Biochemist: The target is a GRAM domain-containing protein from the Asgard group: MFKKKSKIILEKFPEEDIIKKQVGANCFGQESKGLRQIRGNGVLILTDEELFFEYWVPEREIHIPIKSINAIEKTKWHLKKTKGRPLLKVNYFNDEGEEDSIAWWVNDVQEWVNVLERKILSS

The starting minibinder is: NEDEELLEEVEKLIEELLKNYEEVTFAKFKKFLLKLKDYVPEKIIEEFIKEMFGPTPDDILYPVYEAREYQKILMKAILKYRRENQ

Co-folded model of the target and the binder:
Amino acid sequence: MFKKKSKIILEKFPEEDIIKKQVGANCFGQESKGLRQIRGNGVLILTDEELFFEYWVPEREIHIPIKSINAIEKTKWHLKKTKGRPLLKVNYFNDEGEEDSIAWWVNDVQEWVNVLERKILSS
Amino acid sequence: NEDEELLEEVEKLIEELLKNYEEVTFAKFKKFLLKLKDYVPEKIIEEFIKEMFGPTPDDILYPVYEAREYQKILMKAILKYRRENQ
């Protein structure tokens, strides 16, 4: 149902630039956009420059520059919602210079945390 | 036309099933979605559930406003299936 959308999203990045990816990451939303956000699936991609997410529906892109990230966490709840599993939470400064946070369900949260922490330390 | 009547009937069905809830468990929401099998093959509904929710435990709560948005996405998928298989 969403294989073609995922392929199109992945093709936005040269394969050699993709450090880690997950098709079917479930985004819980950005804290700055309020509590009535809808959890939505899409593609999560890490490059040297950014952590990128694009929803399958609606087709909305989220760009988080690596240099804007100030903390990586594991949490079970985000925006008063849960999947009963650890979530990858990223705390960052948004384009307006304000503190914000976002969380995803991903298959291997600890590996995402490890990779992201390494990128933050080297940036 | 026939697709418009289908959309209205499905929207009324899901609205009726959700009207007395503020939240539904994933198990209950799946059950509500599967009532659409009179309109599309059950396989299409099951693929939607798998792709949109992944490995979600049955007891996880979904607010009705969120459930309604997922229903709208499924409705678009149903219409696409019907056009491609006419």
């Amino acid at each position: 149902m969403f294989k073609k959308k995922s392929k199109i999203i992945l093709e936005k990045f040269p394969e050699e630039d993709i450090i880690k990816k997950q098709v079917g990451a479930n985004c819980f939303g950005q804290e700055s956009k309020g509590l009535r956000q809808i959890r939505g699936n899409g593609v999560l991609i890490l490059t040297d420059e950014e952590l990128f997410f694009e929803y399958w529906v609606p087709e909305r892109e989220i760009h988080i520059p690596i240099k804007s990230i100030n903390a990586i966490e594991k949490t079970k709840w985000h925006l008063k919602k849960t999947k009963g599993r650890p979530l990858l939470k990223v705390n960052y400064f948004n384009d307006e210079g304000e503190e914000d946070s976002i969380a995803w369900w991903v298959n291997d949260v600890q590996e995402w945390v490890n990779v992201l922490e390494r990128k933050i330390l080297s940036s | 036309n026939e697709d418009e009547e289908l959309l209205e009937e499905v929207e009324k069905l899901i609205e009726e099933l959700l009207k007395n809830y503020e939240e539904v468990t994933f198990a209950k929401f799946k059950k509500f979605l599967l009532k659409l099998k009179d309109y599309v093959p059950e396989k299409i509904i099951e693929e939607f559930i798998k792709e949109m929710f992944g490995p979600t435990p049955d007891d996880i709560l979904y607010p009705v406003y969120e459930a309604r948005e997922y229903q709208k996405i499924l409705m678009k998928a149903i219409l696409k299936y019907r056009r491609e298989n006419q």

Structural biologist: Every structure and binding outcome here is a prediction, with no measurement behind it.

Biochemist: Would Y65Q+A77T be worth keeping?

Structural biologist: No, predicted binding declines. In helix 4, the binder's Tyr65 lies against target Arg36 and hydrogen-bonds to Lys81 and the Leu35 backbone; glutamine only grazes Ile38. Binder Glu66 also loses its salt bridge to Lys81, while Thr77 touches target Met1 as alanine does. I suspect position 65, but the mutations come together.

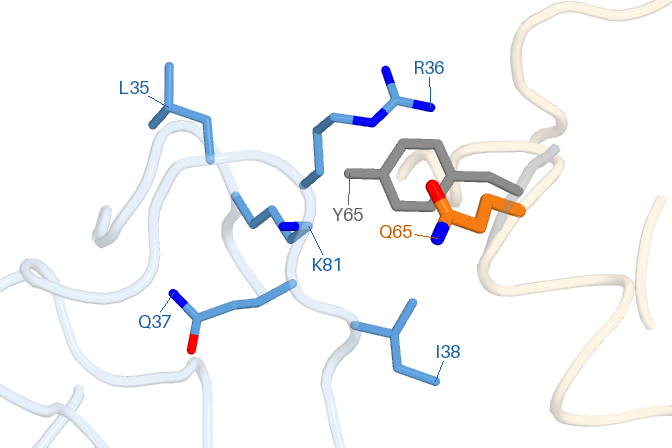
Y65Q near target Leu35, Arg36, Ile38 and Lys81, with the old side chain gray, the new one orange and target residues blue. Dashes in these pictures mark polar contacts in a single prediction; the discussion ignores those that don't recur across predictions.

Biochemist: Does the binder do better with E66Q?

Structural biologist: No, it is predicted to do far worse, with no reliable pose. Glu66 forms salt bridges with target Arg39 and Lys81. Glutamine is similar in size but neutral, so the charge probably matters.

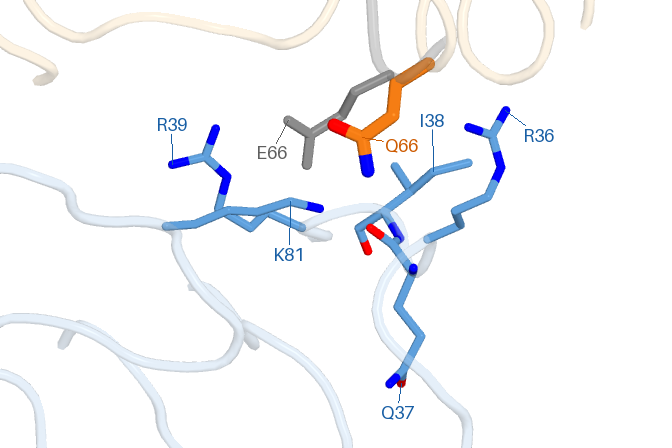
E66Q overlaid on the earlier pose, near target Arg39 and Lys81.

Biochemist: Does binding get worse or better with Y65L?

Structural biologist: Much worse, the prediction says, and the complex becomes uncertain. Leucine is hydrophobic but lacks the ring and hydroxyl that tyrosine offers the target loop.

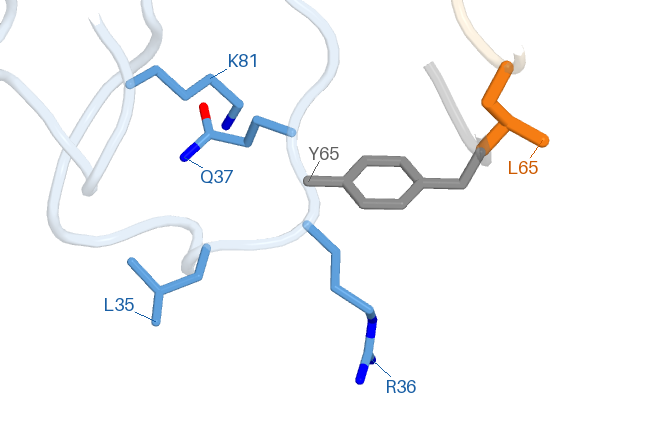
Y65L near target Leu35, Arg36 and Lys81.

Biochemist: Where does M52E+Y65M land relative to the incumbent?

Structural biologist: Far below it, with no convincing modelled pose. M52E puts a charge where helix 3 meets the target's hydrophobic Phe2, and Y65M removes tyrosine's hydrogen bonds. Either could be responsible.

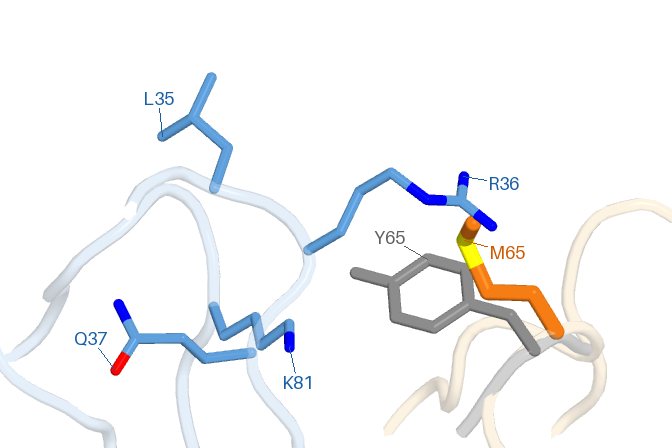
Y65M overlaid on the earlier pose, near target Leu35, Arg36 and Lys81.

Biochemist: Should Y70F go into affinity maturation?

Structural biologist: No, it seems to undermine predicted binding severely, leaving the pose unresolved. Tyr70, in helix 4, rests on target Ile38 and hydrogen-bonds to the Arg39 backbone. Phenylalanine lacks only the hydroxyl, which implicates that bond.

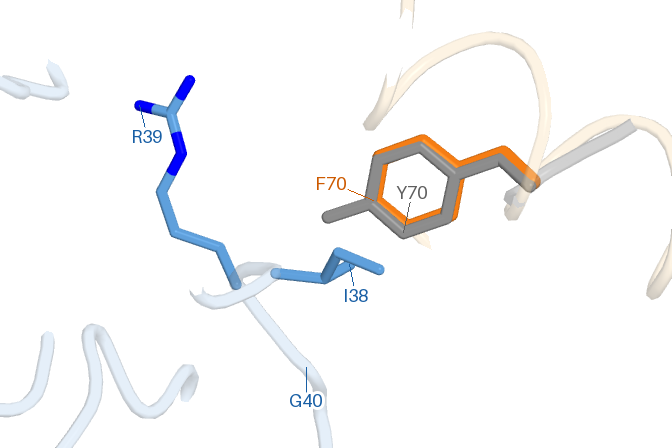
Y70F near target Ile38 and Arg39.

Biochemist: Would P55G be worth adopting?

Structural biologist: No, predicted binding falls sharply and no dependable pose emerges. Pro55, in the loop after helix 3, sits against target Trp105. Glycine offers no side chain and may make the loop too flexible.

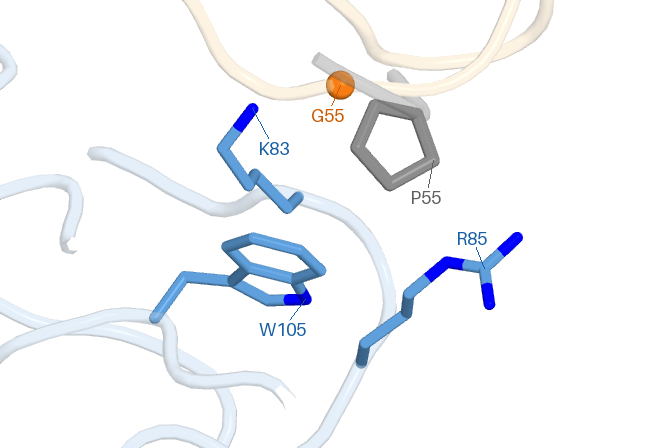
P55G near target Lys83, Arg85 and Trp105.

Biochemist: Does E69D bind the target better?

Structural biologist: No, far worse by prediction, with no trustworthy placement. Glu69 leans from helix 4 onto target Ile38. Aspartate keeps the charge but is shorter and less suited to helices, either of which might matter.

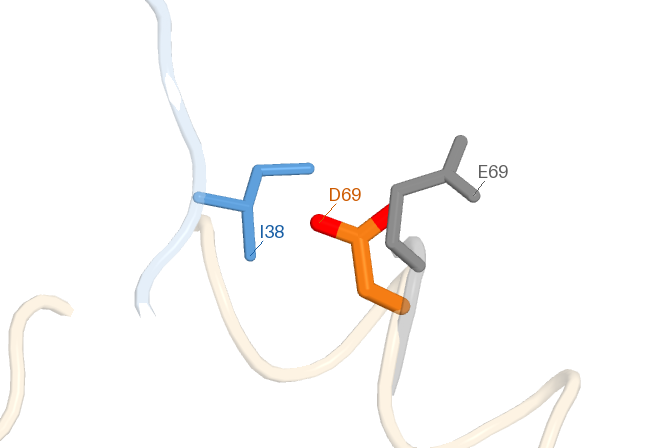
E69D beside target Ile38.

Biochemist: Which way does binding go with Y65D?

Structural biologist: Steeply down in the prediction, without a credible pose. An acid might seem suited to target Arg36 and Lys81, but aspartate probably cannot replace tyrosine's reach and packing surface.

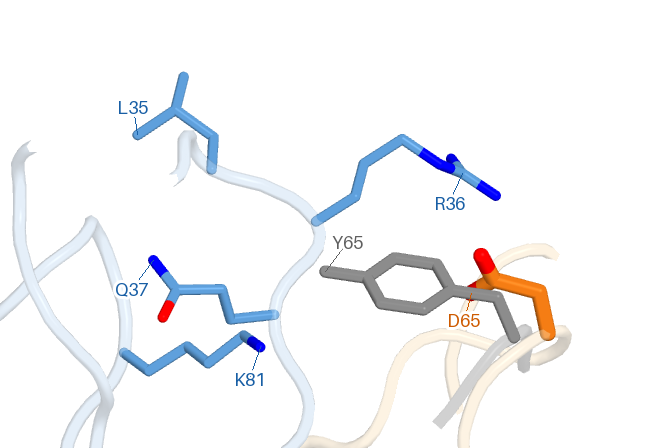
Y65D overlaid on the earlier pose, near target Arg36 and Lys81.

Biochemist: How does the E51L mutant compare with the incumbent?

Structural biologist: It ranks below it in predicted binding. Glu51, in helix 3, hydrogen-bonds to the backbone of target Met1 and Phe2. Leucine keeps the main-chain bond to Asn41 and touches Phe2 and Trp56, but that apparently cannot repay the lost polar bonds.

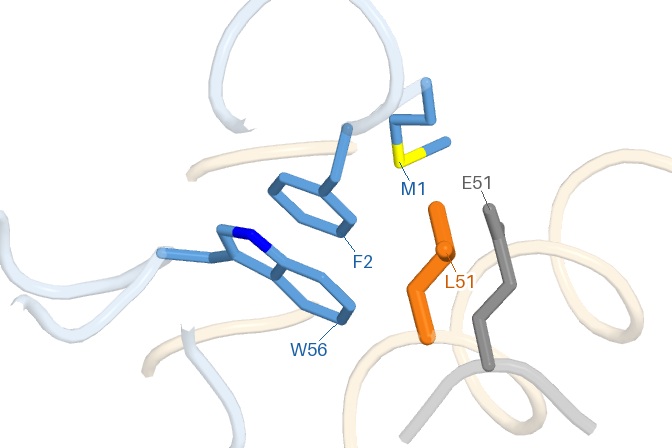
E51L near target Met1, Phe2 and Trp56.

Biochemist: Does P55E belong in a maturation round?

Structural biologist: Yes, it boosts predicted binding and becomes the incumbent. The contacts don't explain why: glutamate only brushes target Trp105, and binder Phe53 loses its backbone bond to Lys83. An acid may suit the basic residues nearby. Proline itself is evidently dispensable.

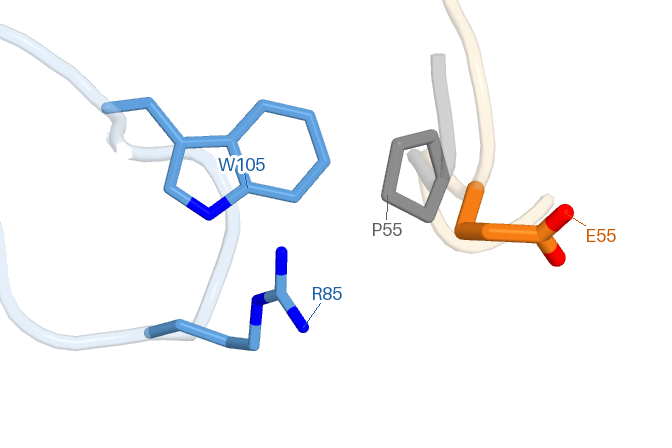
P55E near target Arg85 and Trp105.

Biochemist: If we add G54N, is it worth keeping?

Structural biologist: Yes, predicted binding improves, so it joins P55E. Gly54 has no steady contact, whereas asparagine hydrogen-bonds to target Asn41 and the Gly24 backbone, and its own backbone bonds to Lys83. Binder Glu55 also settles onto Trp105. These gains seem to outweigh losing binder Met52's bond to Asn41 and Thr56's contacts with Lys83.

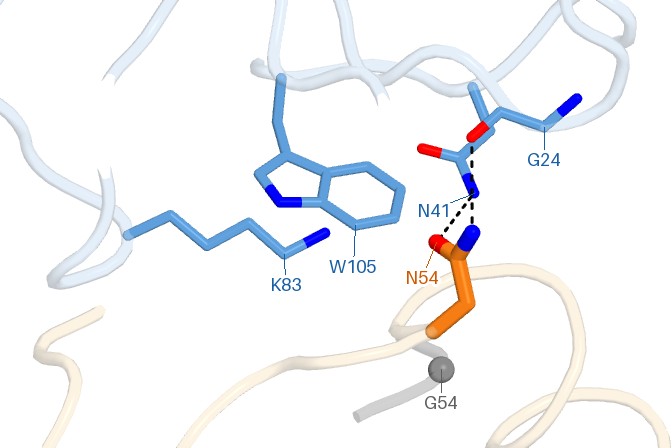
G54N near target Gly24, Asn41, Lys83 and Trp105.

Biochemist: Is binding better with A77Q?

Structural biologist: No, it is predicted to be about the same, so the incumbent stays. Glutamine reaches from helix 4 to target Phe2 as well as Met1, but the extra contact brings no clear benefit.

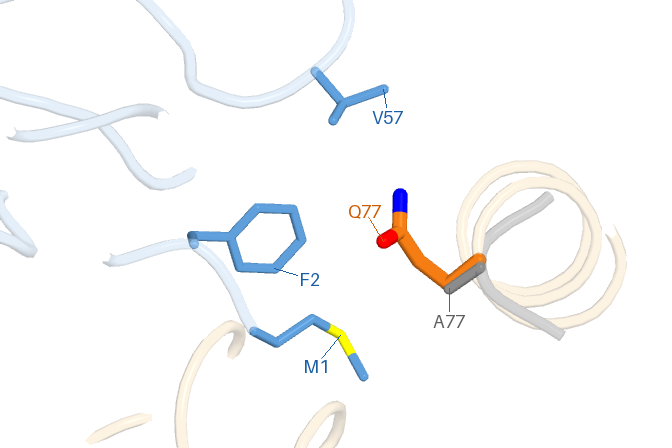
A77Q near target Met1, Phe2 and Val57.

Biochemist: Is E66K worse or better?

Structural biologist: Far worse by prediction, with no settled pose. Lysine removes both salt bridges and probably repels target Arg39 and Lys81. Like E66Q, it argues for an acid here.

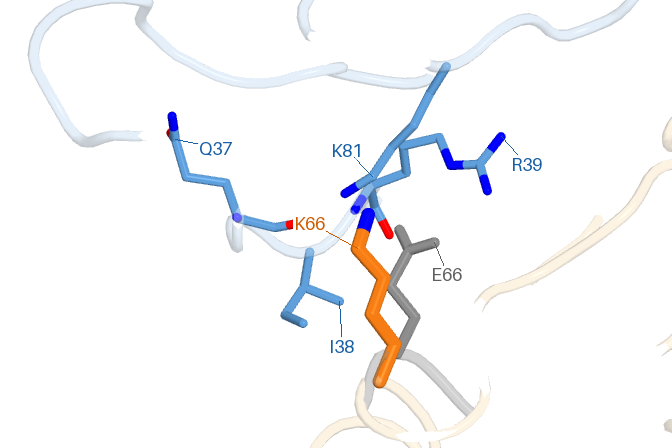
E66K overlaid on the earlier pose, near target Arg39 and Lys81.

Biochemist: Where does L34Y+A77Q land?

Structural biologist: Far below the incumbent in the prediction. Position 34, in helix 2, makes no steady target contact before or after. Yet Gln77 now hardly reaches target Met1, binder Glu66 loses its bridge to Lys81, and binder Tyr70 stops packing against Arg39. Since A77Q alone is neutral, the bulky tyrosine may be disturbing the binder's fold.

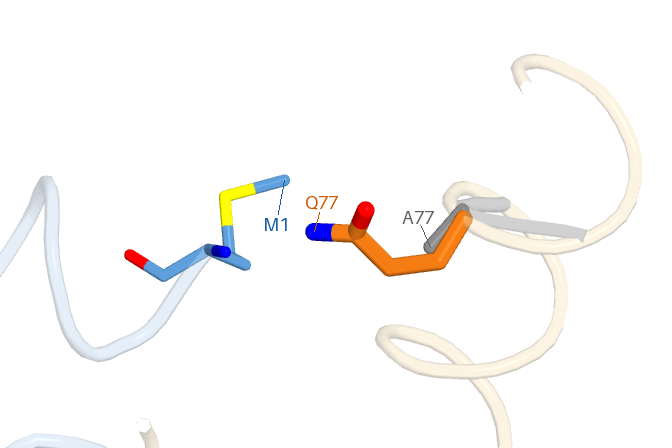
A77Q near target Met1, with the old binder laid onto the new pose.

Biochemist: Should we take E51Y into maturation?

Structural biologist: No, it weakens predicted binding. Tyrosine touches target Phe2, Lys3 and Trp56 but gives up the bonds to the Met1 and Phe2 backbone, and binder Glu47 and Phe48 lose Met1 too. As with leucine, packing seems a poor substitute.

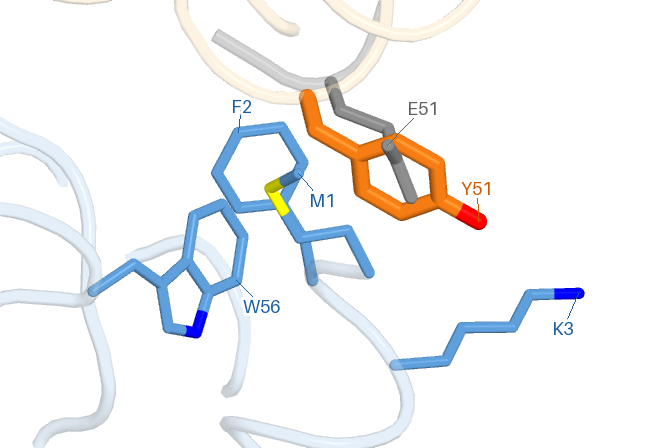
E51Y near target Met1, Phe2, Lys3 and Trp56.

Biochemist: Would Y65V be worth adopting?

Structural biologist: No, predicted binding drops steeply and the pose is uncertain. The incumbent's Tyr65 covers target Arg36 and Ile38 and bonds to Lys81. Valine is probably too short, and like the other replacements it has no aromatic ring.

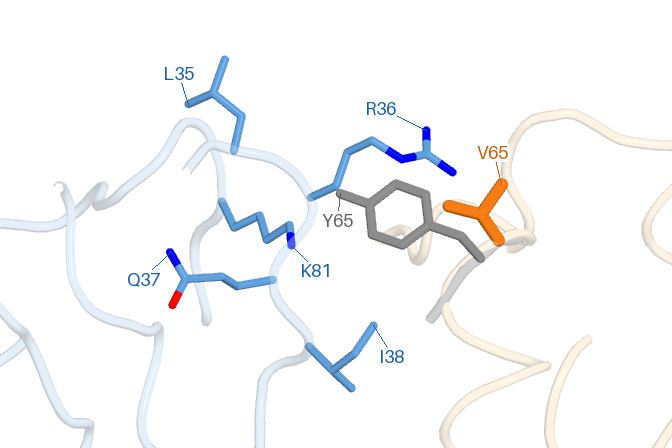
Y65V overlaid on the earlier pose, near target Arg36, Ile38 and Lys81.

Biochemist: Does the binder do better with I44M+A77Q?

Structural biologist: Yes, predicted binding is better, and both mutations stay. In helix 3, Ile44 only skims target Met1, while the longer methionine nestles against it. Gln77 touches Met1 and Phe2, and binder Phe48 gains Phe2. A77Q alone changes little, which points to I44M, though the two may cooperate.

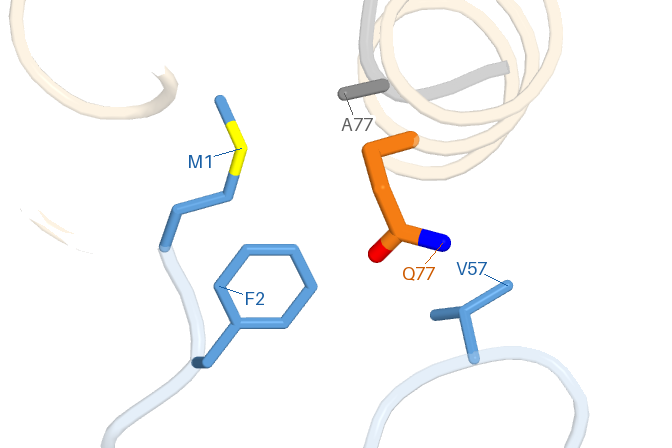
A77Q near target Met1, Phe2 and Val57.

Biochemist: Which design is best overall?

Structural biologist: The one carrying I44M+G54N+P55E+A77Q, predicted to bind far better than the start, with a confidently modelled interface: NEDEELLEEVEKLIEELLKNYEEVTFAKFKKFLLKLKDYVPEKMIEEFIKEMFNETPDDILYPVYEAREYQKILMKQILKYRRENQ

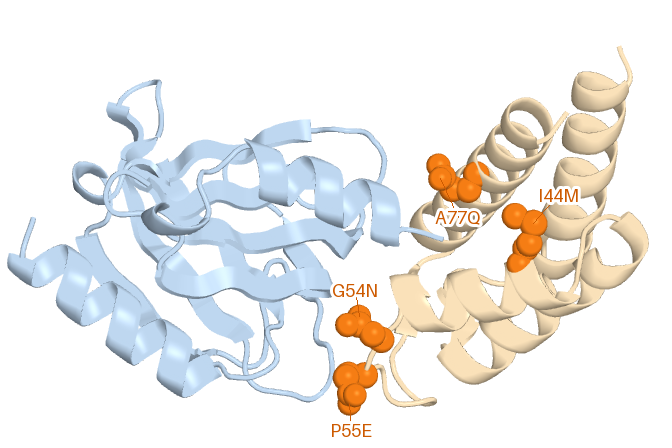
The final complex, with the target pale blue, the binder pale orange and the changed side chains as orange spheres.

Biochemist: What does this target want from a binder?

Structural biologist: The predictions favor three groups of contacts. First, the binder's helix 4 grips the target loop from Leu35 to Arg39, along with Lys81. It needs tyrosines at 65 and 70 for packing and hydrogen bonds, a negative charge at 66, and glutamate's length at 69.

Second, the target's Met1 and Phe2 take hydrophobic packing from binder Met44, Phe48 and Met52, with Gln77 alongside and Glu51 hydrogen-bonding to their backbone.

Third, the binder loop favors asparagine at 54, bonding to target Gly24 and Asn41, and glutamate at 55, which in the final model lies against Trp105 and forms a salt bridge with Arg85.

The predictions argue against replacing either tyrosine, neutralizing or reversing the charge at 66, shortening 69, putting glycine at 55, or trading Glu51's hydrogen bonds for bulk. A large ring at 34 also looks risky, even without a target contact.